A leucine on a loop of lipoyl synthase sat in the middle of our target site, with both chains of an antibody Fv gathered around it. Every structure and binding outcome that follows came from computation, and none was measured.

The target sequence was: MVADLLQKFKQMMPHIPTKSGLMLGLGETDEEVIEVMKRMREHDIDMLTLGQYLQPSRSHLPVQRFVHPDTFAWFAEEGYKMGFKNVASGPLVRSSYHADEQAKLVKAELMSS

The starting antibody was: VH: QVQLQESGPGLVKPSETLSLTCTVSGFLDSDNLYHWVRQAPGKGLEWLGVIDVDGGKYYNTPFTSRLTISVDTSKNQFSLKLSSVTAADTAVYYCARSEDQAFAHWGQGTLVTVSS VL: EIVLTQSPDFQSVTPKEKVTITCRASQSVGSLLHWYQQKPDQSPKLLIKHASTLHSGIPSRFSGSGSGTDFTLTINSLEAEDAATYYCQQTYSLPVTFGQGTKLEIK

Structure prediction before any mutation:
Amino acid sequence: MVADLLQKFKQMMPHIPTKSGLMLGLGETDEEVIEVMKRMREHDIDMLTLGQYLQPSRSHLPVQRFVHPDTFAWFAEEGYKMGFKNVASGPLVRSSYHADEQAKLVKAELMSS
Amino acid sequence: QVQLQESGPGLVKPSETLSLTCTVSGFLDSDNLYHWVRQAPGKGLEWLGVIDVDGGKYYNTPFTSRLTISVDTSKNQFSLKLSSVTAADTAVYYCARSEDQAFAHWGQGTLVTVSS
Amino acid sequence: EIVLTQSPDFQSVTPKEKVTITCRASQSVGSLLHWYQQKPDQSPKLLIKHASTLHSGIPSRFSGSGSGTDFTLTINSLEAEDAATYYCQQTYSLPVTFGQGTKLEIK
């Protein structure tokens, strides 16, 4: 749902770094991802990572979808159109800058699904 | 200066479980991914699967029923178990770390022979 | 899964000559195609990442080009130490796949 993802992003926004990342495949739609990316640009986030959520164990939230590689590529194209300076988008993408913030966001998304 | 080192038994009997550990110098980095790759004698490279530091994993399709990859961040190690092995599983097994999606760091590899 | 087909399988080459190895993907991998060198009894070594970016410490006689489905590794002025097997790899899609390898020998 757009509302769920945007709500989690709004909770993160007061402490937004110049770089932010999302783990996908937790029930969000492509349109919700695009909307969150627009909100990140409105808050001067210049660097974006989009990666694939992979399930650690059966006690963790299931993968709701495996985002197609072409969809990850399309998100990168859209991100550059929005003004991101650097976009890393793909199933094997992770981020070092936001390790703790990315984990908090991913954990929040896992709990809300 | 990241270094990876495979360890484990070099000989495994058919139908048993192959078990290997990769030790990473320093720490397991949350922005990198950790892979297992194997190479049968005289053959090409075959990707087995990947794990992240939170334990998120994905296995190559032929191995989904037999393969377990796990991580222990307190020991800077990740591991491979391959059950029900046959002679076709005889190979050099490599651990690797990907950076920016390319495999920039490889262990030296360890030969595992499956034989009676 | 994405199949990578290298050409040629084997090539015997005179030192100082230019060598070209190709890799064709069964579907587009964008620029997420990497090249590795493997010498006998050694682990693979990253040469080129992201189709054309030379990895740190790799001699400038190595270069890569291409995008989408057609990629080329070029060795300008082959050296004796370049005798090895070369693999392309894609990381665009899971599962990760490698080409079948190209073995280079020095005459």

Numbering ran sequentially along each chain; I'll mark antibody residues with VH or VL and leave the target's unprefixed. That leucine was L92, and VH L33, VH V50, VH Q101, VL T91 and VL L94 all rested against it. Nearby, VH D52 formed a salt bridge with target R94, VH Y58 covered L54 and F66, and VL Y92 reached P69 and D70. Each candidate was built from the current lead, initially this design, and compared with it.

After VH G55W and VH Y58M, predicted binding was far weaker. In CDR-H2, the glycine had only grazed target Q55 and P56, while the tyrosine had lain against L54 and F66. The variant could not be placed reliably, so there were no new contacts to read. Tryptophan may have strained a turn suited to glycine, or methionine may have been a poor substitute for a flat ring. Neither mutation was kept.

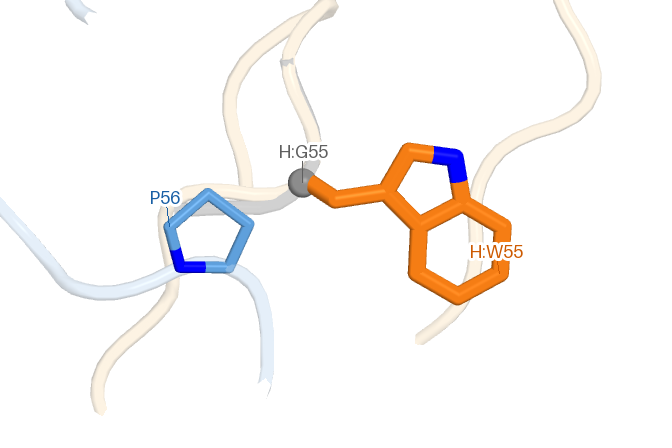
VH G55W is shown near target P56, with the old side chain gray, the new one orange and the target blue. Here and below, any dashes link polar atoms that lie close in one sampled model; only those that persist from model to model count as bonds in the text.

Once VH D31L and VH Q101M were introduced, the modelled interaction weakened sharply. The CDR-H1 aspartate had touched target S95 and S96, and the CDR-H3 glutamine had touched L92 and V93. No convincing bound arrangement remained. Both mutations replaced polar groups with greasy ones, perhaps unwelcome beside serines or exposed backbone, and the starting design stayed.

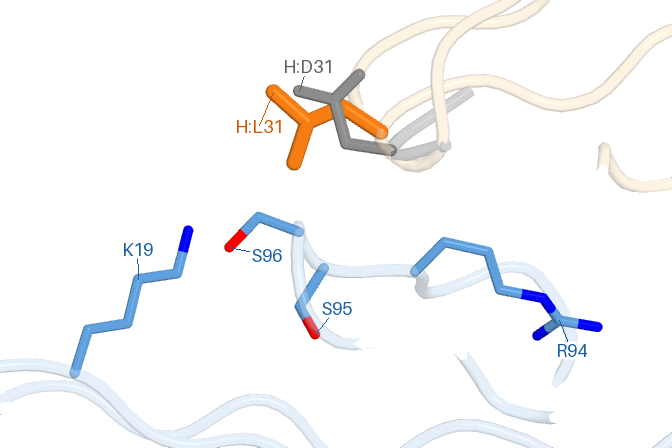
VH D31L appears with target K19, R94, S95 and S96.

The binder was next changed by VL H55Q and VL L94F, and what followed was better predicted binding. In CDR-L3, phenylalanine kept the leucine's contacts with target P91 and L92 and extended to L54, while VL V96 settled against L92. The larger ring plausibly filled this hydrophobic patch more fully. VL position 55, in CDR-L2, made no lasting contact before or after, although its contribution could not be separated. Both mutations entered the current lead.

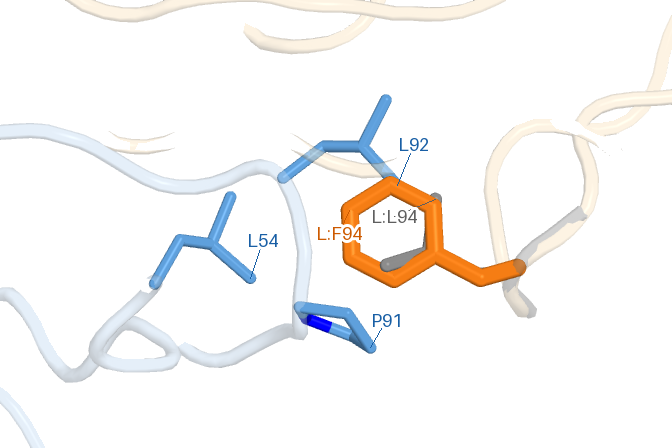
VL L94F is drawn with target L54, P91 and L92.

Judged against the current lead, VH L33H with VH G56K conferred greatly diminished computed binding. The CDR-H1 leucine had leaned on target L92 and R94, and the CDR-H2 glycine had skimmed L54, Q55 and P56. The new complex was too uncertain to interpret. Histidine brought polarity to a hydrophobic contact, and lysine brought bulk and positive charge near R94; either could have hurt, and both were dropped.

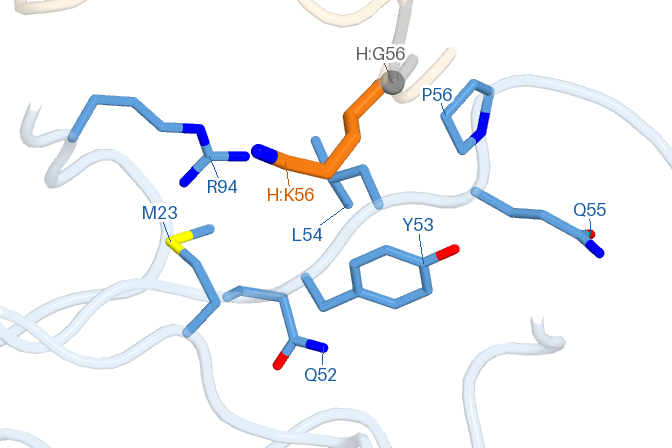
VH G56K is laid onto the earlier design's pose, among target M23, Q52, Y53, L54, Q55, P56 and R94.

For the VL V96Y candidate, the predicted verdict was a badly impaired binder. This CDR-L3 valine had sat directly against target L92, and with tyrosine there, no dependable pose emerged. Since the mutation came alone, the loss belonged to it, probably because the space beside L92 could not take a large ring. Valine stayed.

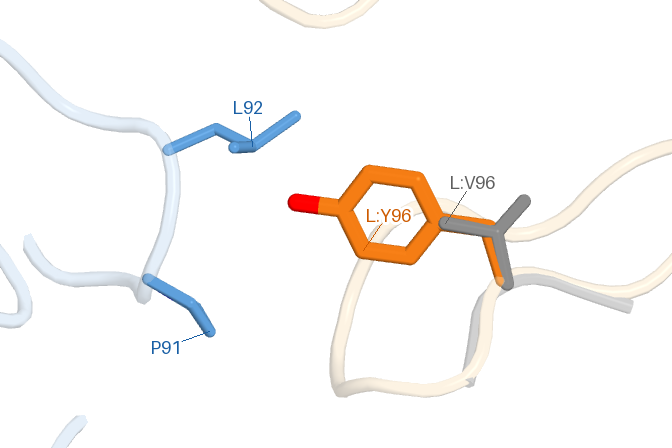
VL V96Y is shown beside target P91 and L92.

Binding after VL Y92F and VL F94Y was predicted to be much weaker. VL F92 still touched target P69 but lost the tyrosine's hydrogen bonds to the side chain and backbone of D70. VL Y94 retained contact with L54, P91 and L92 and added a hydrogen bond to the P91 backbone, while VH D31 picked up S96. The lost bonds might have mattered, or burying a hydroxyl in the hydrophobic patch might have cost more than its new bond repaid. The pair was discarded.

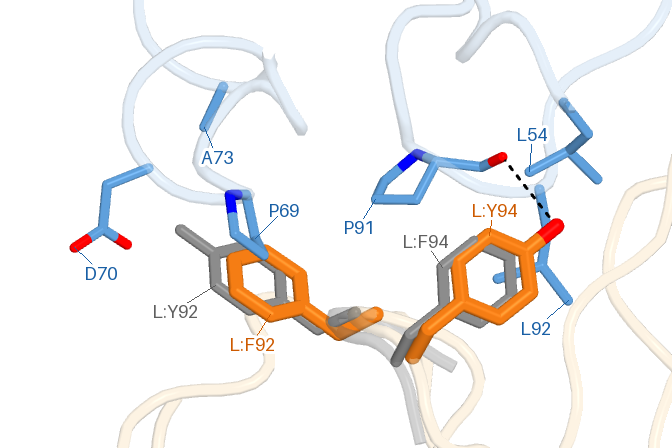
VL F94Y and VL Y92F appear with target L54, P69, D70, A73, P91 and L92.

Once VH L33D and VL F94T went in, the computed interaction weakened severely. The leucine had contacted target L92 and R94, and the phenylalanine had spanned L54, P91 and L92. Their replacements left no trustworthy picture of the complex. Aspartate might have looked attractive near an arginine, but together these smaller, polar residues probably stripped hydrophobic cover from L92. The current lead stood.

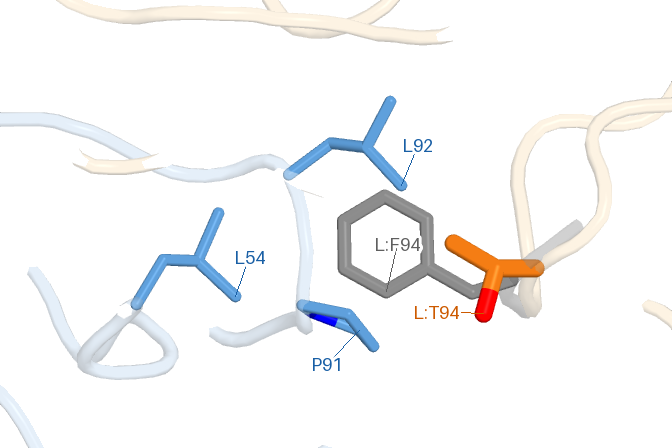
VL F94T is superimposed on the earlier design's pose, with target L54, P91 and L92.

The next mutation was VH S30P, and what followed was essentially no net effect on predicted binding. The CDR-H1 serine had brushed target R94, S95 and S96, whereas proline rested against H98. That new contact at the rim apparently offered little advantage, and it was not carried forward.

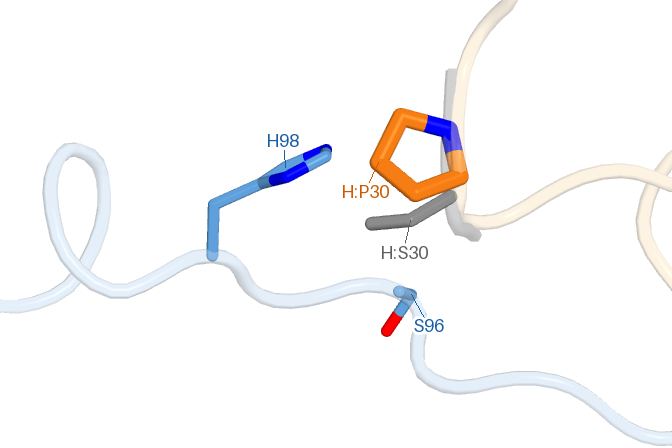
VH S30P is drawn with target S96 and H98.

Against the current lead, VH G56R with VH K57S gave far poorer modelled binding. The glycine had lain lightly along target L54, Q55 and P56, and the lysine had hydrogen-bonded to the P56 backbone. Where the variant would sit was unclear. Arginine may have crowded this close approach or repelled R94, and serine may have disturbed the backbone bond. Neither was retained.

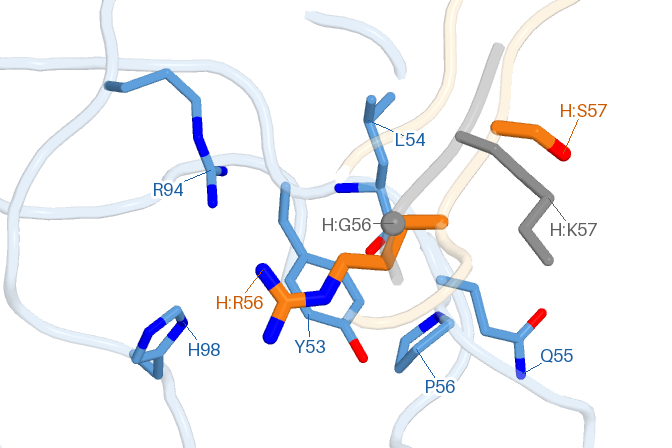
VH G56R and VH K57S appear among target Y53, L54, Q55, P56, R94 and H98.

For the candidate combining VH D54P, VH A104D and VL Y92V, the predicted verdict was an improved binder. In CDR-H2, the aspartate had faintly touched target P56 and A99, and proline grazed only P56. VH position 104, in CDR-H3, had no stable contact either way. VL V92 kept P69 but gave up the hydrogen bonds to D70.

These contacts did not explain the gain, though proline may have steadied its loop. They did show that the D70 bonds were dispensable in this combination, which cast more suspicion on VL F94Y in the earlier pair. All three mutations joined the current lead.

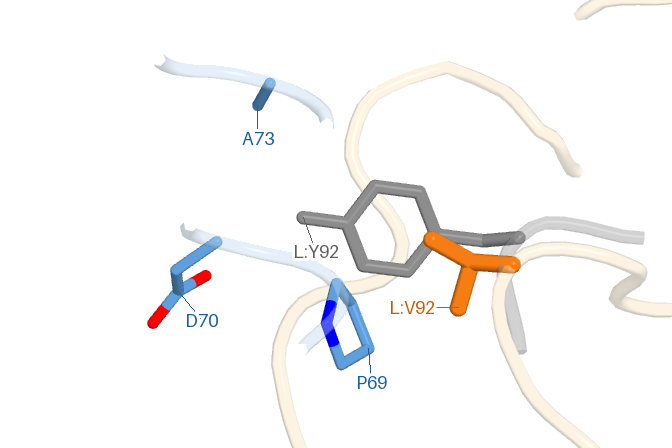
VL Y92V is shown with target P69, D70 and A73.

After VH G56W and VH K57W, expected binding was far weaker. A glycine skirting target L54, Q55 and P56 and a lysine bonded to the P56 backbone both gave way to very large rings, and no credible pose resulted. Every replacement of VH G56 had now accompanied a steep loss, suggesting a need for glycine's size or flexibility, though none had been tried alone. The pair was set aside.

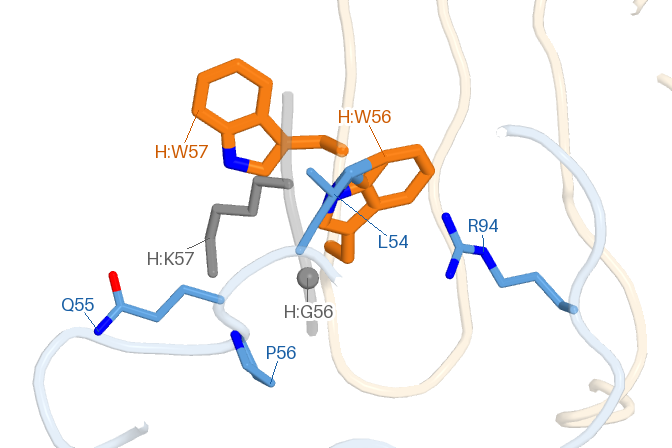
VH G56W and VH K57W are drawn with target L54, Q55, P56 and R94.

Once VL T91F was introduced, the predicted interaction weakened drastically. The small CDR-L3 threonine had nestled against target L92, and the phenylalanine variant could not be positioned with confidence. As with VL V96Y, an aromatic ring probably overfilled the space around that leucine. Threonine remained.

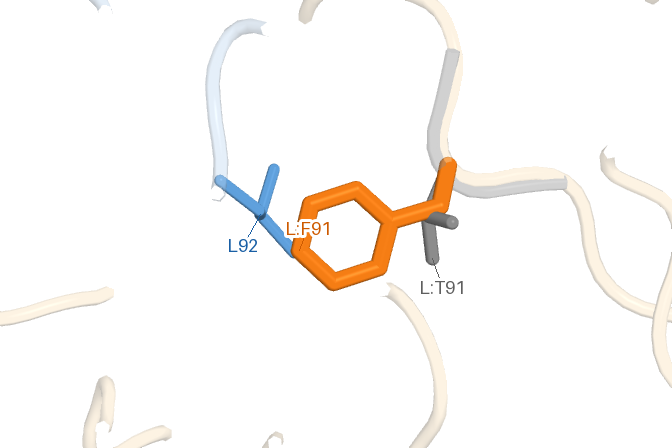
VL T91F is laid onto the earlier design's pose beside target L92.

The binder was then changed by VH L33S, and computed binding came out about the same. Leucine had pressed on target L92 and R94, while serine scarcely reached L92. VH Q101 and VL V96 also lost contact with L92, but VH H35 gained it, and VL F94 reached Q52. This rearrangement may have compensated. Leucine was therefore not essential here, and the earlier losses with histidine and aspartate could have reflected those particular residues or their partner mutations. The current lead kept its leucine.

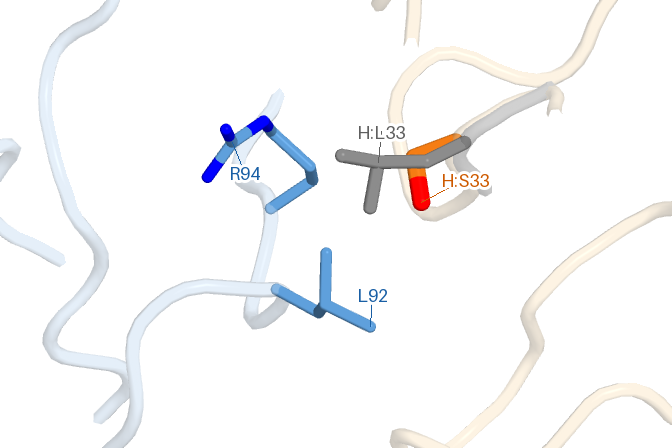
VH L33S appears with target L92 and R94.

Judged against the current lead, VH D52I with VH K57H conferred much diminished predicted binding. The CDR-H2 aspartate had lain against target R94 and formed the salt bridge, while the lysine had bonded to the P56 backbone. The new contacts could not be established. Isoleucine could not balance the arginine's charge, a likely cost, although histidine may have contributed too. Both were rejected.

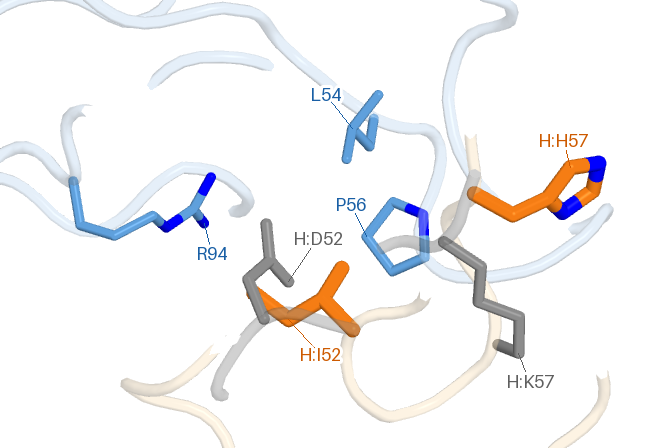
VH D52I and VH K57H are shown with target L54, P56 and R94.

For the VL L32G candidate, the computed verdict was an improved binder. Neither leucine nor glycine at this CDR-L1 position held any steady contact with the target. Elsewhere, VH H35 gained contact with L92 as VL V96 lost it, and VL F94 reached F66. The benefit thus seemed indirect, perhaps because removing a side chain let neighbouring loops settle differently. The mutation was kept.

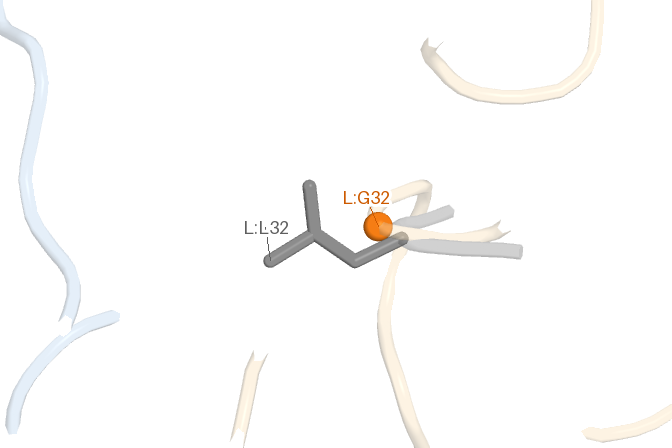
VL L32G is shown with no target residue close enough to be drawn.

That candidate was the best overall, with far better predicted binding than the start and a confidently modelled interface. It carried VH D54P, VH A104D, VL L32G, VL H55Q, VL Y92V and VL L94F.

Its sequence was: VH: QVQLQESGPGLVKPSETLSLTCTVSGFLDSDNLYHWVRQAPGKGLEWLGVIDVPGGKYYNTPFTSRLTISVDTSKNQFSLKLSSVTAADTAVYYCARSEDQAFDHWGQGTLVTVSS VL: EIVLTQSPDFQSVTPKEKVTITCRASQSVGSGLHWYQQKPDQSPKLLIKHASTLQSGIPSRFSGSGSGTDFTLTINSLEAEDAATYYCQQTVSFPVTFGQGTKLEIK

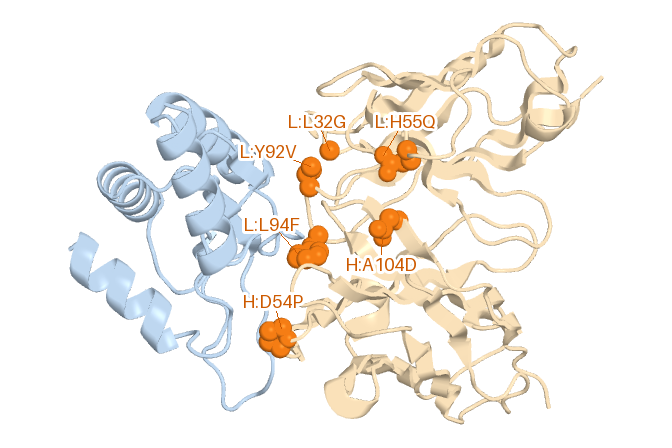
The whole final complex is shown with the target pale blue, the binder pale orange and side chains that differ from the start as orange spheres.

So what did this target want? The predictions favored a snug enclosure for L92, built from VH L33, VH H35, VH Q101, VL T91 and VL F94. They favored compact side chains at VL positions 91 and 96, tolerated serine at VH position 33, and suggested a nonpolar ring at VL position 94, stretching toward target L54 and F66. Around that centre, the best design kept acidic VH D52 against R94, aromatic VH Y58 over L54 and F66, and VH K57 bonded to the P56 backbone. A valine at VL position 92 sufficed against P69, and glycine was preferred to leucine at VL position 32.

The clearest thing to avoid was aromatic bulk at VL positions 91 and 96. Less certainly, because those mutations came in pairs, the predictions also argued against hydroxyl groups at VL position 94, large replacements for VH G55 and VH G56, and giving up the salt bridge to target R94.